Mutations in a nanobody directed at alpha-protein kinase 3

The target was the Ig-like domain of human alpha-protein kinase 3: PQVIRKIRVEQFPDASGSLKLWCQFFNILSDSVLTWAKDQRPVGEVGRSAGDEGPAALAIVQASPVDCGVYRCTIHNEHGSASTDFCLS

The starting nanobody, numbered sequentially along its chain, was: QVQLQESGGGLVQAGGSLRLSCAASGTDTRNAAWGWYRQAPGKEREFVAAIWSRGTADYADSVKGRFTISRDNAKNTVYLQMNSLKPEDTAVYYCAVFIPRRGSLTADEYWGQGTQVTVSS

Here is the predicted structure of the unmutated complex.
């Protein structure tokens, strides 16, 4: 798999103060697992079917300064892995 | 109250192997992630390995191919198999468990007290 879009951040449209970190992977040839880490500490995990190249997203509910850090999203499958990092400040 | 108990540290010659264990009590760890971290004298604590609830693992580049993280959900335990040990692996090794909070990215973090690993030449 390959990173087609690096992590970027958006505000949710509901004006809740929540943030959405999202990225996108390409060439997903088999069932995969997406993992998220903050400052090298696991924070999330989701399965992804082969061929599902839609956005991968992580929500930060009511974001505050404690949510700052380096976020990494990685996709893993039998063909390899790819990752992207983002420093949220 | 959540408690982590580390074991398996000690003194070993370079090229040797050790297996660290870390058992959690006082919480359900089936949906948790685990991590191993280490701190050598005079250095900052560094990431060694992590394992997510579905069993996906990740490693620091310096230990890839030599260390293996694994988990036993029935025993609420994480392991670190350390092979081909080098003097630069000498450190206090800490386990951590990360228990997700519902509806949030934050996790409750619990840390062990550390176990010393010393690799002599």
């Amino acid at each position: 798999p390959q990173v087609i879009r690096k992590i970027r951040v958006e505000q949710f449209p509901d004006a809740s103060g929540s943030l959405k970190l999202w990225c996108q992977f390409f060439n997903i040839l088999s069932d995969s697992v997406l993992t998220w880490a903050k400052d090298q500490r696991p924070v999330g995990e989701v399965g992804r079917s082969a061929g599902d190249e839609g956005p991968a997203a992580l929500a930060i509910v009511q974001a505050s300064p404690v949510d700052c850090g380096v976020y990494r999203c990685t996709i893993h499958n039998e063909h390899g892995s790819a990752s992207t990092d983002f420093c949220l400040s | 109250q959540v408690q982590l108990q580390e074991s398996g540290g000690g003194l070993v010659q370079a090229g040797g192997s050790l297996r660290l264990s870390c058992a959690a009590s006082g919480t359900d760890t089936r949906n948790a992630a685990w991590g191993w971290y280490r701190q050598a004298p005079g250095k900052e604590r560094e990431f060694v390995a992590a394992i997510w609830s579905r069993g996906t693992a990740d490693y620091a580049d310096s230990v890839k191919g030599r260390f293996t993280i694994s988990r036993d959900n029935a025993k609420n335990t994480v392991y670190l198999q350390m092979n081909s040990l080098k003097p630069e692996d000498t450190a206090v090794y800490y386990c951590a468990v990360f228990i997700p909070r519902r509806g949030s990215l934050t996790a409750d973090e619990y840390w062990g007290q550390g176990t010393q690993v010393t690799v002599s030449s």

All structures and changes in binding described here were computed, and none was measured.

1. The first round introduced S53R/F98L. In the nanobody, Ser53 of CDR2 hydrogen-bonded to target Glu45 through both backbone and side chain, and Phe98 of CDR3 lay against target Arg41 and Pro42. The variant was predicted to bind much more weakly than the parent sequence and could not be placed reliably on the target. Lost aromatic packing or crowding by arginine may have been responsible.

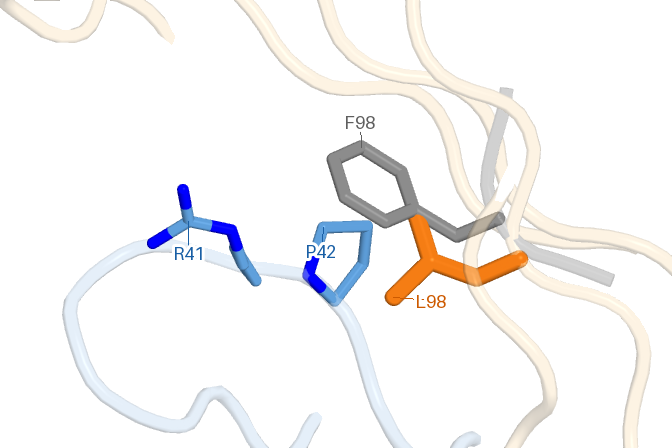
F98L beside target Arg41 and Pro42, with the old side chain gray, the new one orange and target residues blue. Only one of the repeated predictions is pictured each time, with dashes for its possible hydrogen bonds; the discussion ignores those that don't recur across predictions.

2. W34K/F98Y changed Phe98 together with Trp34 of CDR1, which only grazed target Pro42. The pair was predicted to destabilize the complex severely, and no dependable binding mode emerged. Tyrosine adds only a hydroxyl, whereas lysine at a position that usually faces the nanobody core could have disturbed the fold, but the effects were not separated.

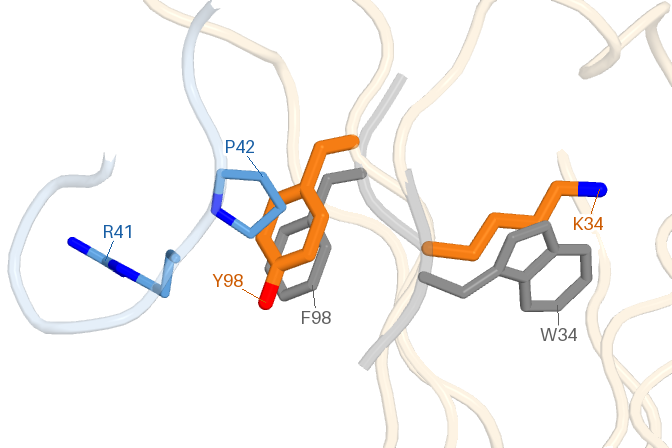
F98Y and W34K near target Arg41 and Pro42.

3. F98K/E109P replaced two CDR3 residues that touched target Arg41, Phe98 by packing and Glu109 also through a salt bridge. Much weaker binding was predicted, with the placement uncertain. Removing an acid and adding a positive charge beside the arginine probably turned attraction into repulsion.

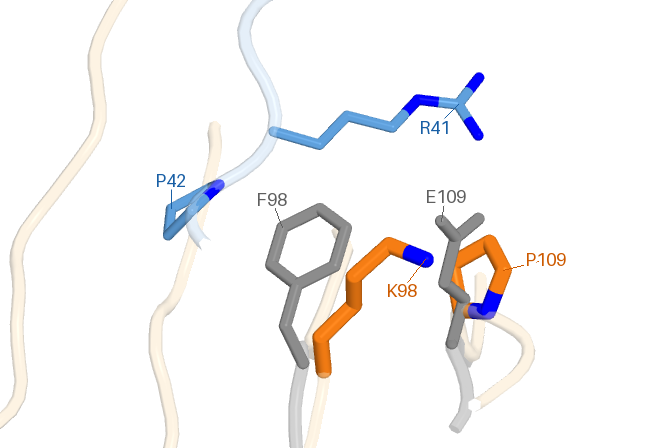
F98K and E109P, laid onto the parent's pose, with target Arg41 and Pro42.

4. R54E/F98R altered Phe98 and CDR2 Arg54, which rested against target Glu45 and hydrogen-bonded to it through its backbone. These mutations were predicted to destabilize the complex greatly, leaving no well-defined arrangement. Each plausibly set like charges together, Glu54 by target Glu45 and Arg98 by target Arg41.

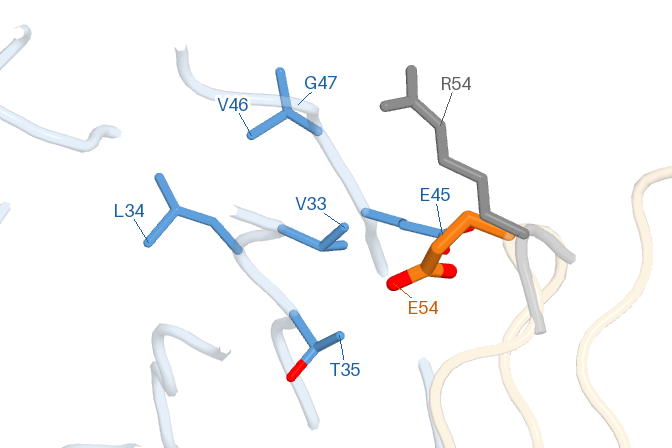
R54E, laid onto the parent's pose, near target Val33, Thr35 and Glu45.

5. S53D/F98D put aspartate in place of the serine bonded to target Glu45 and the ring covering target Arg41 and Pro42. This variant was predicted to bind far more weakly and had no reliable orientation. Asp53 may have repelled Glu45, while Asp98, although opposite in charge to Arg41, offered little nonpolar surface to Pro42.

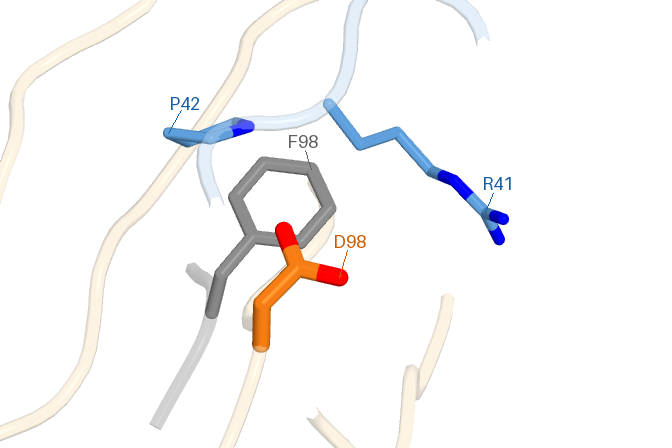
F98D beside target Arg41 and Pro42.

6. R54N/E109M removed the charges from Arg54, next to target Glu45, and Glu109, paired with target Arg41. A large destabilization was predicted, and the docking became uncertain. Since Phe98 was untouched, the result suggested that at least one of these complementary charges mattered in its own right.

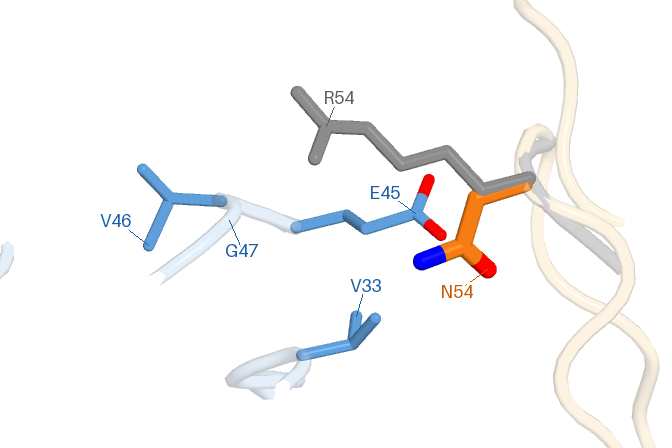
R54N, laid onto the parent's pose, near target Val33, Glu45 and Val46.

7. The next round tested T56I/G103R. Thr56 of CDR2 touched target Thr35 and His76, while Gly103 of CDR3 had no consistent partner. The variant was predicted to bind more tightly and became the parent sequence. Ile56 kept both contacts and reached target Val33, probably because its larger nonpolar side chain suited this strand surface. Arg103 only brushed target Ala59. Elsewhere, Arg54 formed a salt bridge with target Glu45, and nanobody Leu105 traded packing against target Ala59 for Leu21 and Trp36. Neither mutation could be credited alone.

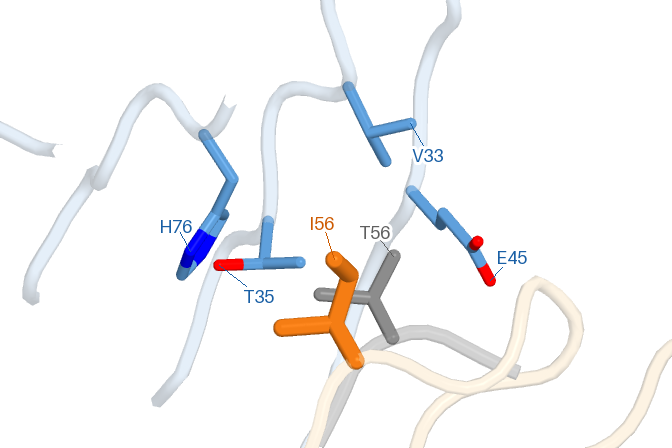
T56I among target Val33, Thr35, Glu45 and His76.

8. R103L/T106Q changed two CDR3 residues with marginal contacts, Arg103 at target Ala59 and Thr106 at target Val43. The mutations were predicted to stabilize the complex and were both carried forward. Leu103 lightly touched target Leu58 and Ala59. Gln106 packed against target Ile60 and Val61 and hydrogen-bonded to the Val61 backbone and to Asp67, in a helix. Its longer side chain and terminal amide apparently reached polar partners that threonine could not.

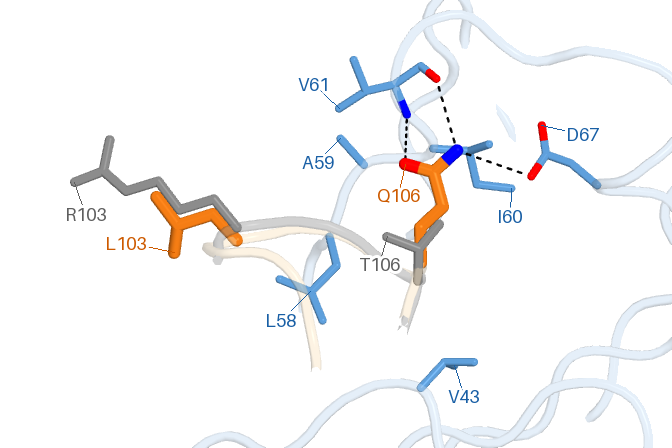
T106Q and R103L with target Leu58, Ala59, Ile60, Val61 and Asp67.

9. F98H/S104R replaced Phe98, over target Arg41 and Pro42, and CDR3 Ser104, which skimmed target Val43, Leu58, Ala59 and Val61. The variant was predicted to bind much more weakly. His98 retained both contacts, Arg104 leaned on target Val61, and Arg54 gained target Val46, but Gln106 lost its Ile60 packing and its bond to the Val61 backbone. The bulky arginine may have displaced Gln106, and the more polar histidine may have been a poorer cover for Pro42.

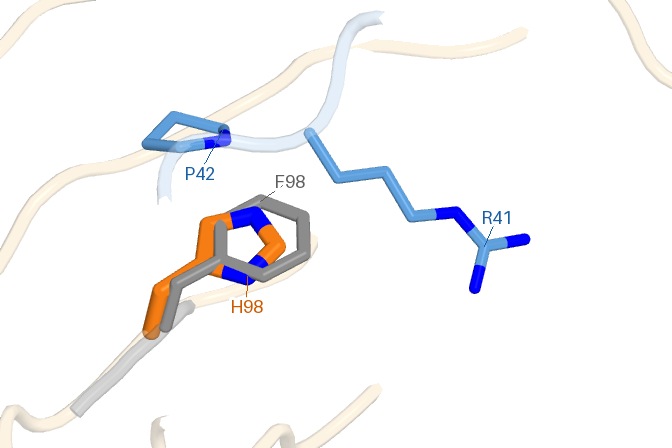
F98H beside target Arg41 and Pro42.

10. W52Y/Q106T reverted Gln106, with its bonds to target Val61 and Asp67, and changed CDR2 Trp52, which lay across target Thr35, Pro42 and Glu45 and bonded to the Gly44 backbone. The pair was predicted to destabilize the complex. Tyr52 preserved the packing but not the hydrogen bond. Thr106 merely grazed target Val43, and nanobody Leu105 lost target Leu21, Trp36 and Val43, suggesting that glutamine had helped to seat the loop.

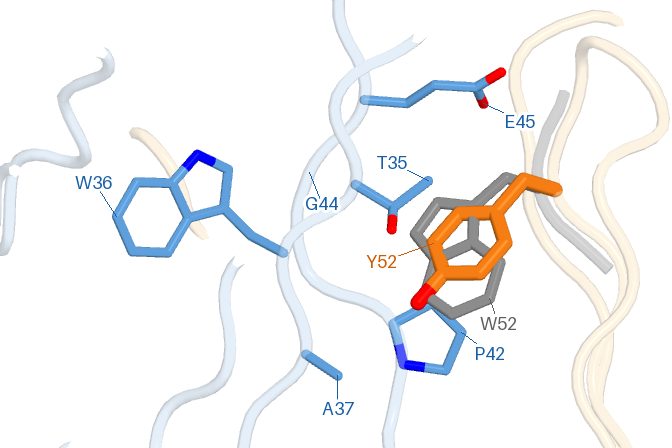
W52Y among target Thr35, Pro42, Gly44 and Glu45.

11. A33L/S104V enlarged CDR1 Ala33, which touched target Pro42, and the loosely engaged Ser104. Predicted binding was essentially unchanged, and the parent sequence was retained. Leu33 extended to target Val43 and Gly44, Val104 packed against target Ala59 and Val61, and Leu103 formed a backbone-to-backbone hydrogen bond with Ala59. Leu105, however, lost target Val43, which may have offset these additions.

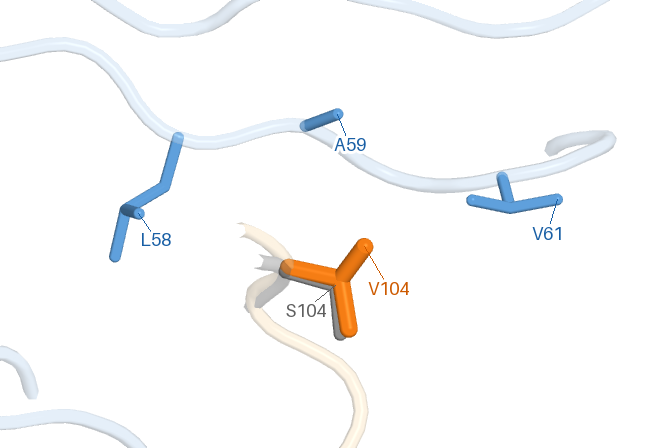
S104V near target Leu58, Ala59 and Val61.

12. W52Q/E109Q substituted glutamine for the tryptophan spanning target Thr35, Pro42 and Glu45 and for the glutamate paired with target Arg41. The variant was predicted to bind far more weakly, and its position was poorly defined. Glutamine could supply neither a broad ring nor a negative charge, and either loss might have been decisive.

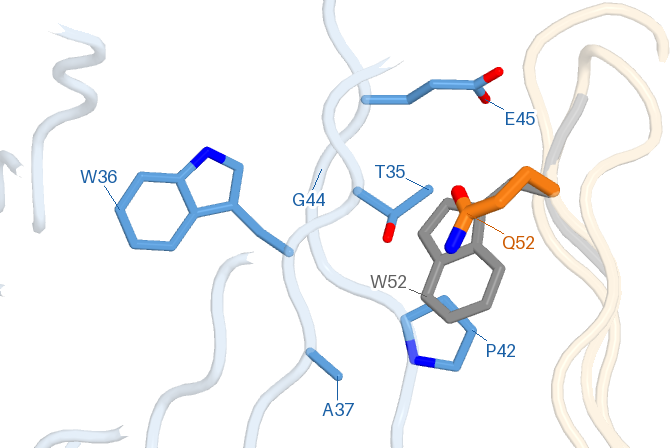
W52Q, laid onto the parent's pose, near target Thr35, Pro42, Gly44 and Glu45.

13. W52S/R54K changed Trp52 along with Arg54, which now touched target Val33 and formed a salt bridge with target Glu45. Severe destabilization was predicted, without a trustworthy binding mode. Lysine preserved the charge, so removal of the large ring was the likelier cause, although a need for arginine itself was not excluded.

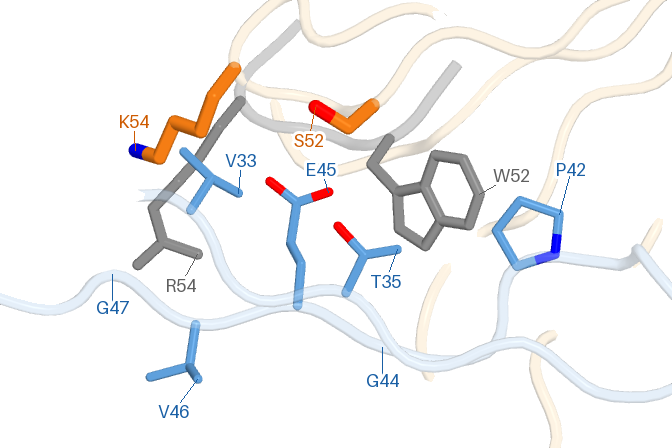
W52S and R54K with target Val33, Thr35, Pro42 and Glu45.

14. A33L/S104T revisited Ala33, against target Pro42, and Ser104, at the edge of target Val43, Leu58, Ala59 and Val61. This combination was predicted to bind more tightly and became the parent sequence. Leu33 again covered target Pro42, Val43 and Gly44, and Leu103 again bonded to the Ala59 backbone. Thr104 kept serine's light contacts, while nanobody Pro100 gained target Val43 and Leu105 retained it. Only position 104 differed from round 11, so threonine was favored over valine there, perhaps because its hydroxyl suited a partly exposed site.

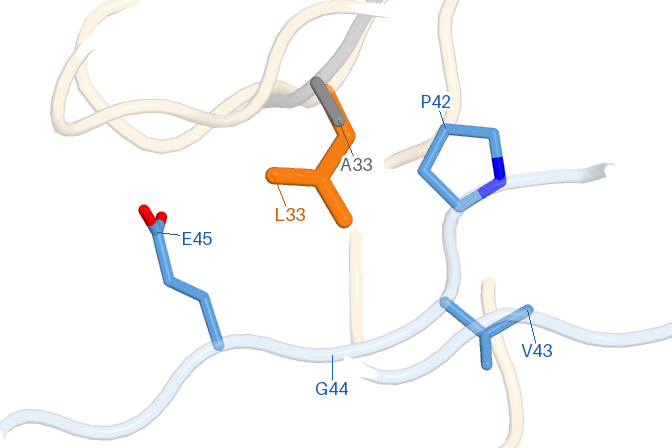
A33L against target Pro42, Val43, Gly44 and Glu45.

15. W52Y/S53A changed Trp52, now bonded to the backbones of target Trp36 and Gly44, and Ser53, bonded to target Glu45. No appreciable change in binding was predicted, and the parent sequence stayed. Tyr52 kept the packing without either bond, and Ala53 kept only its backbone bond to Glu45. Ring packing and backbone contact thus appeared more important than these side-chain hydrogen bonds.

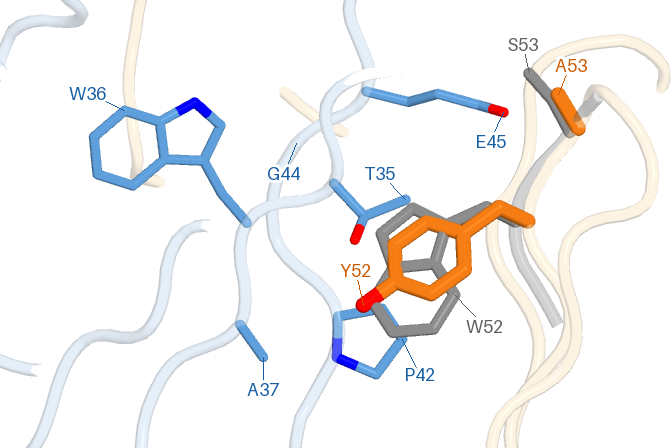
W52Y and S53A with target Thr35, Trp36, Pro42, Gly44 and Glu45.

16. W52Y/R102G paired the same Trp52 substitution with a change at CDR3 Arg102, which had no lasting target contact. The complex was predicted to be about as stable as before, and neither mutation was kept. Gly102 also stayed clear of the target, and Tyr52 packed as in round 15. This repeated tolerance of tyrosine pointed to Q106T as the main liability in round 10.

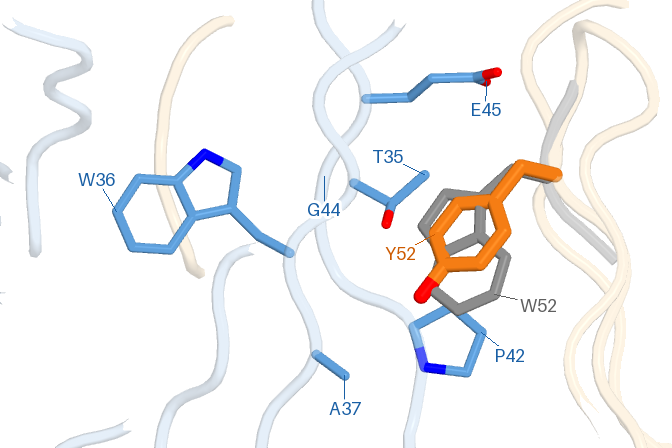
W52Y near target Thr35, Trp36, Pro42 and Gly44.

17. W52R/F98L replaced both aromatic residues flanking target Pro42. The variant was predicted to bind much more weakly and could not be docked with confidence. Any attraction between Arg52 and target Glu45 apparently failed to make up for the missing rings.

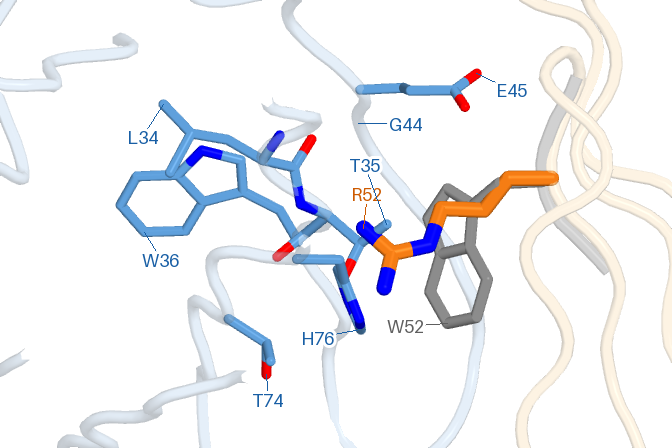
W52R, laid onto the parent's pose, near target Thr35, Trp36, Gly44 and Glu45.

18. W34Y/Q106Y changed Trp34, marginal at target Pro42, and Gln106, which touched target Ile60 and bonded to Val61 and Asp67. The mutations were predicted to destabilize the complex. Tyr34 remained marginal, and Tyr106 kept both hydrogen bonds and added packing, but Leu105 lost target Val43. The contacts did not clearly explain the result, which could have reflected a shifted loop or an altered nanobody core.

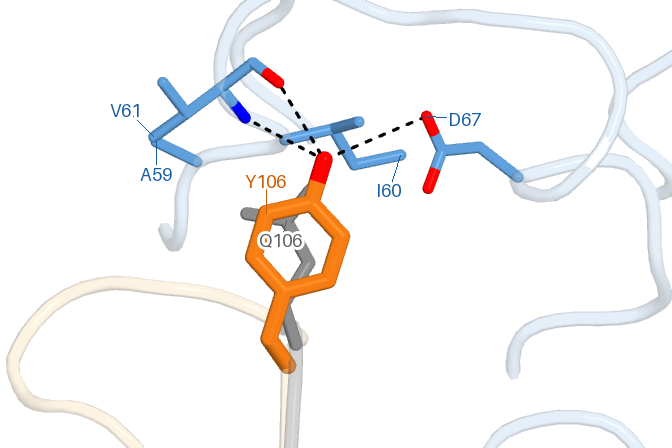
Q106Y with target Ala59, Ile60, Val61 and Asp67.

19. I56G/F98L removed the side chain covering target Val33, Thr35 and His76 and the ring over target Arg41 and Pro42. Far weaker binding was predicted, with no reliable placement. Nonpolar contact was probably lost at both sites.

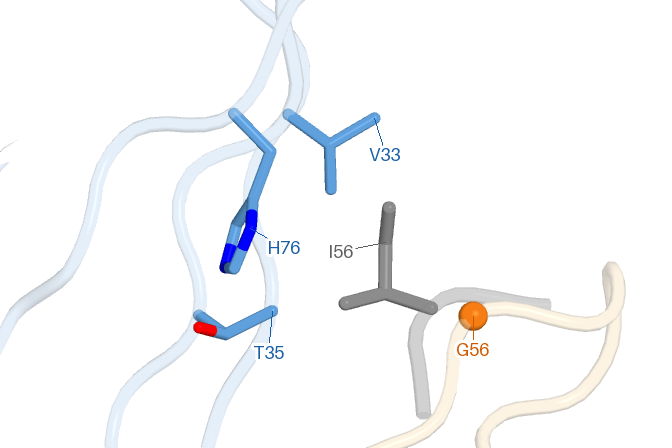
I56G, laid onto the parent's pose, near target Val33, Thr35 and His76.

The best design came from round 14 and carried A33L/T56I/G103L/S104T/T106Q. It was predicted to bind much more tightly than the starting nanobody, through a confidently modelled interface.

Its sequence was: QVQLQESGGGLVQAGGSLRLSCAASGTDTRNALWGWYRQAPGKEREFVAAIWSRGIADYADSVKGRFTISRDNAKNTVYLQMNSLKPEDTAVYYCAVFIPRRLTLQADEYWGQGTQVTVSS

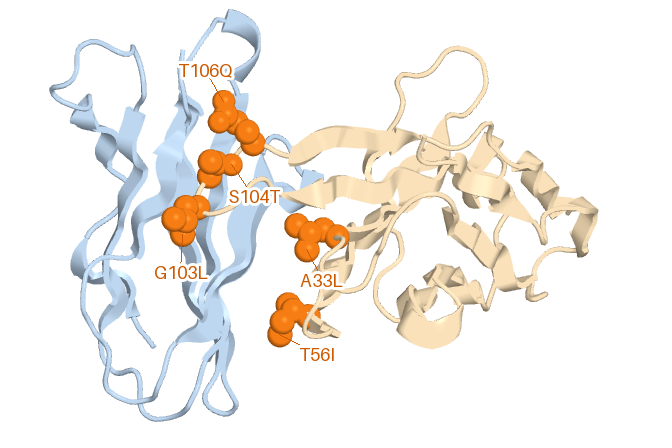
The final complex, with the target pale blue, the nanobody pale orange and side chains that differ from the start as orange spheres.

Overall, the predictions favored nonpolar coverage of the target strand from Arg41 to Glu45, with complementary charges at its ends. Target Pro42 was enclosed by nanobody Leu33, Ala50, Phe98 and an aromatic residue at 52, either tryptophan or tyrosine. Glu109 paired with target Arg41, and Arg54 lay against target Glu45, which also bonded to the CDR2 backbone. Framework Tyr37 and Phe47 held target Gln40.

On either side, the favored designs placed Ile56 over target Val33, Thr35 and His76, and Leu105 among target Leu21, Trp36, Val43, Leu58, Ile60 and Tyr71. CDR3 formed backbone hydrogen bonds with target Ala59, with a small polar residue at 104 and glutamine at 106 reaching target Val61 and Asp67. Alanine at 53 and glycine at 102 appeared tolerable.

The predictions argued against replacing Phe98 or Glu109, removing the ring at 52 or the side chain at 56, shortening Gln106, and placing like charges beside target Arg41 or Glu45. Because mutations were always tested in pairs, these individual preferences remained inferences.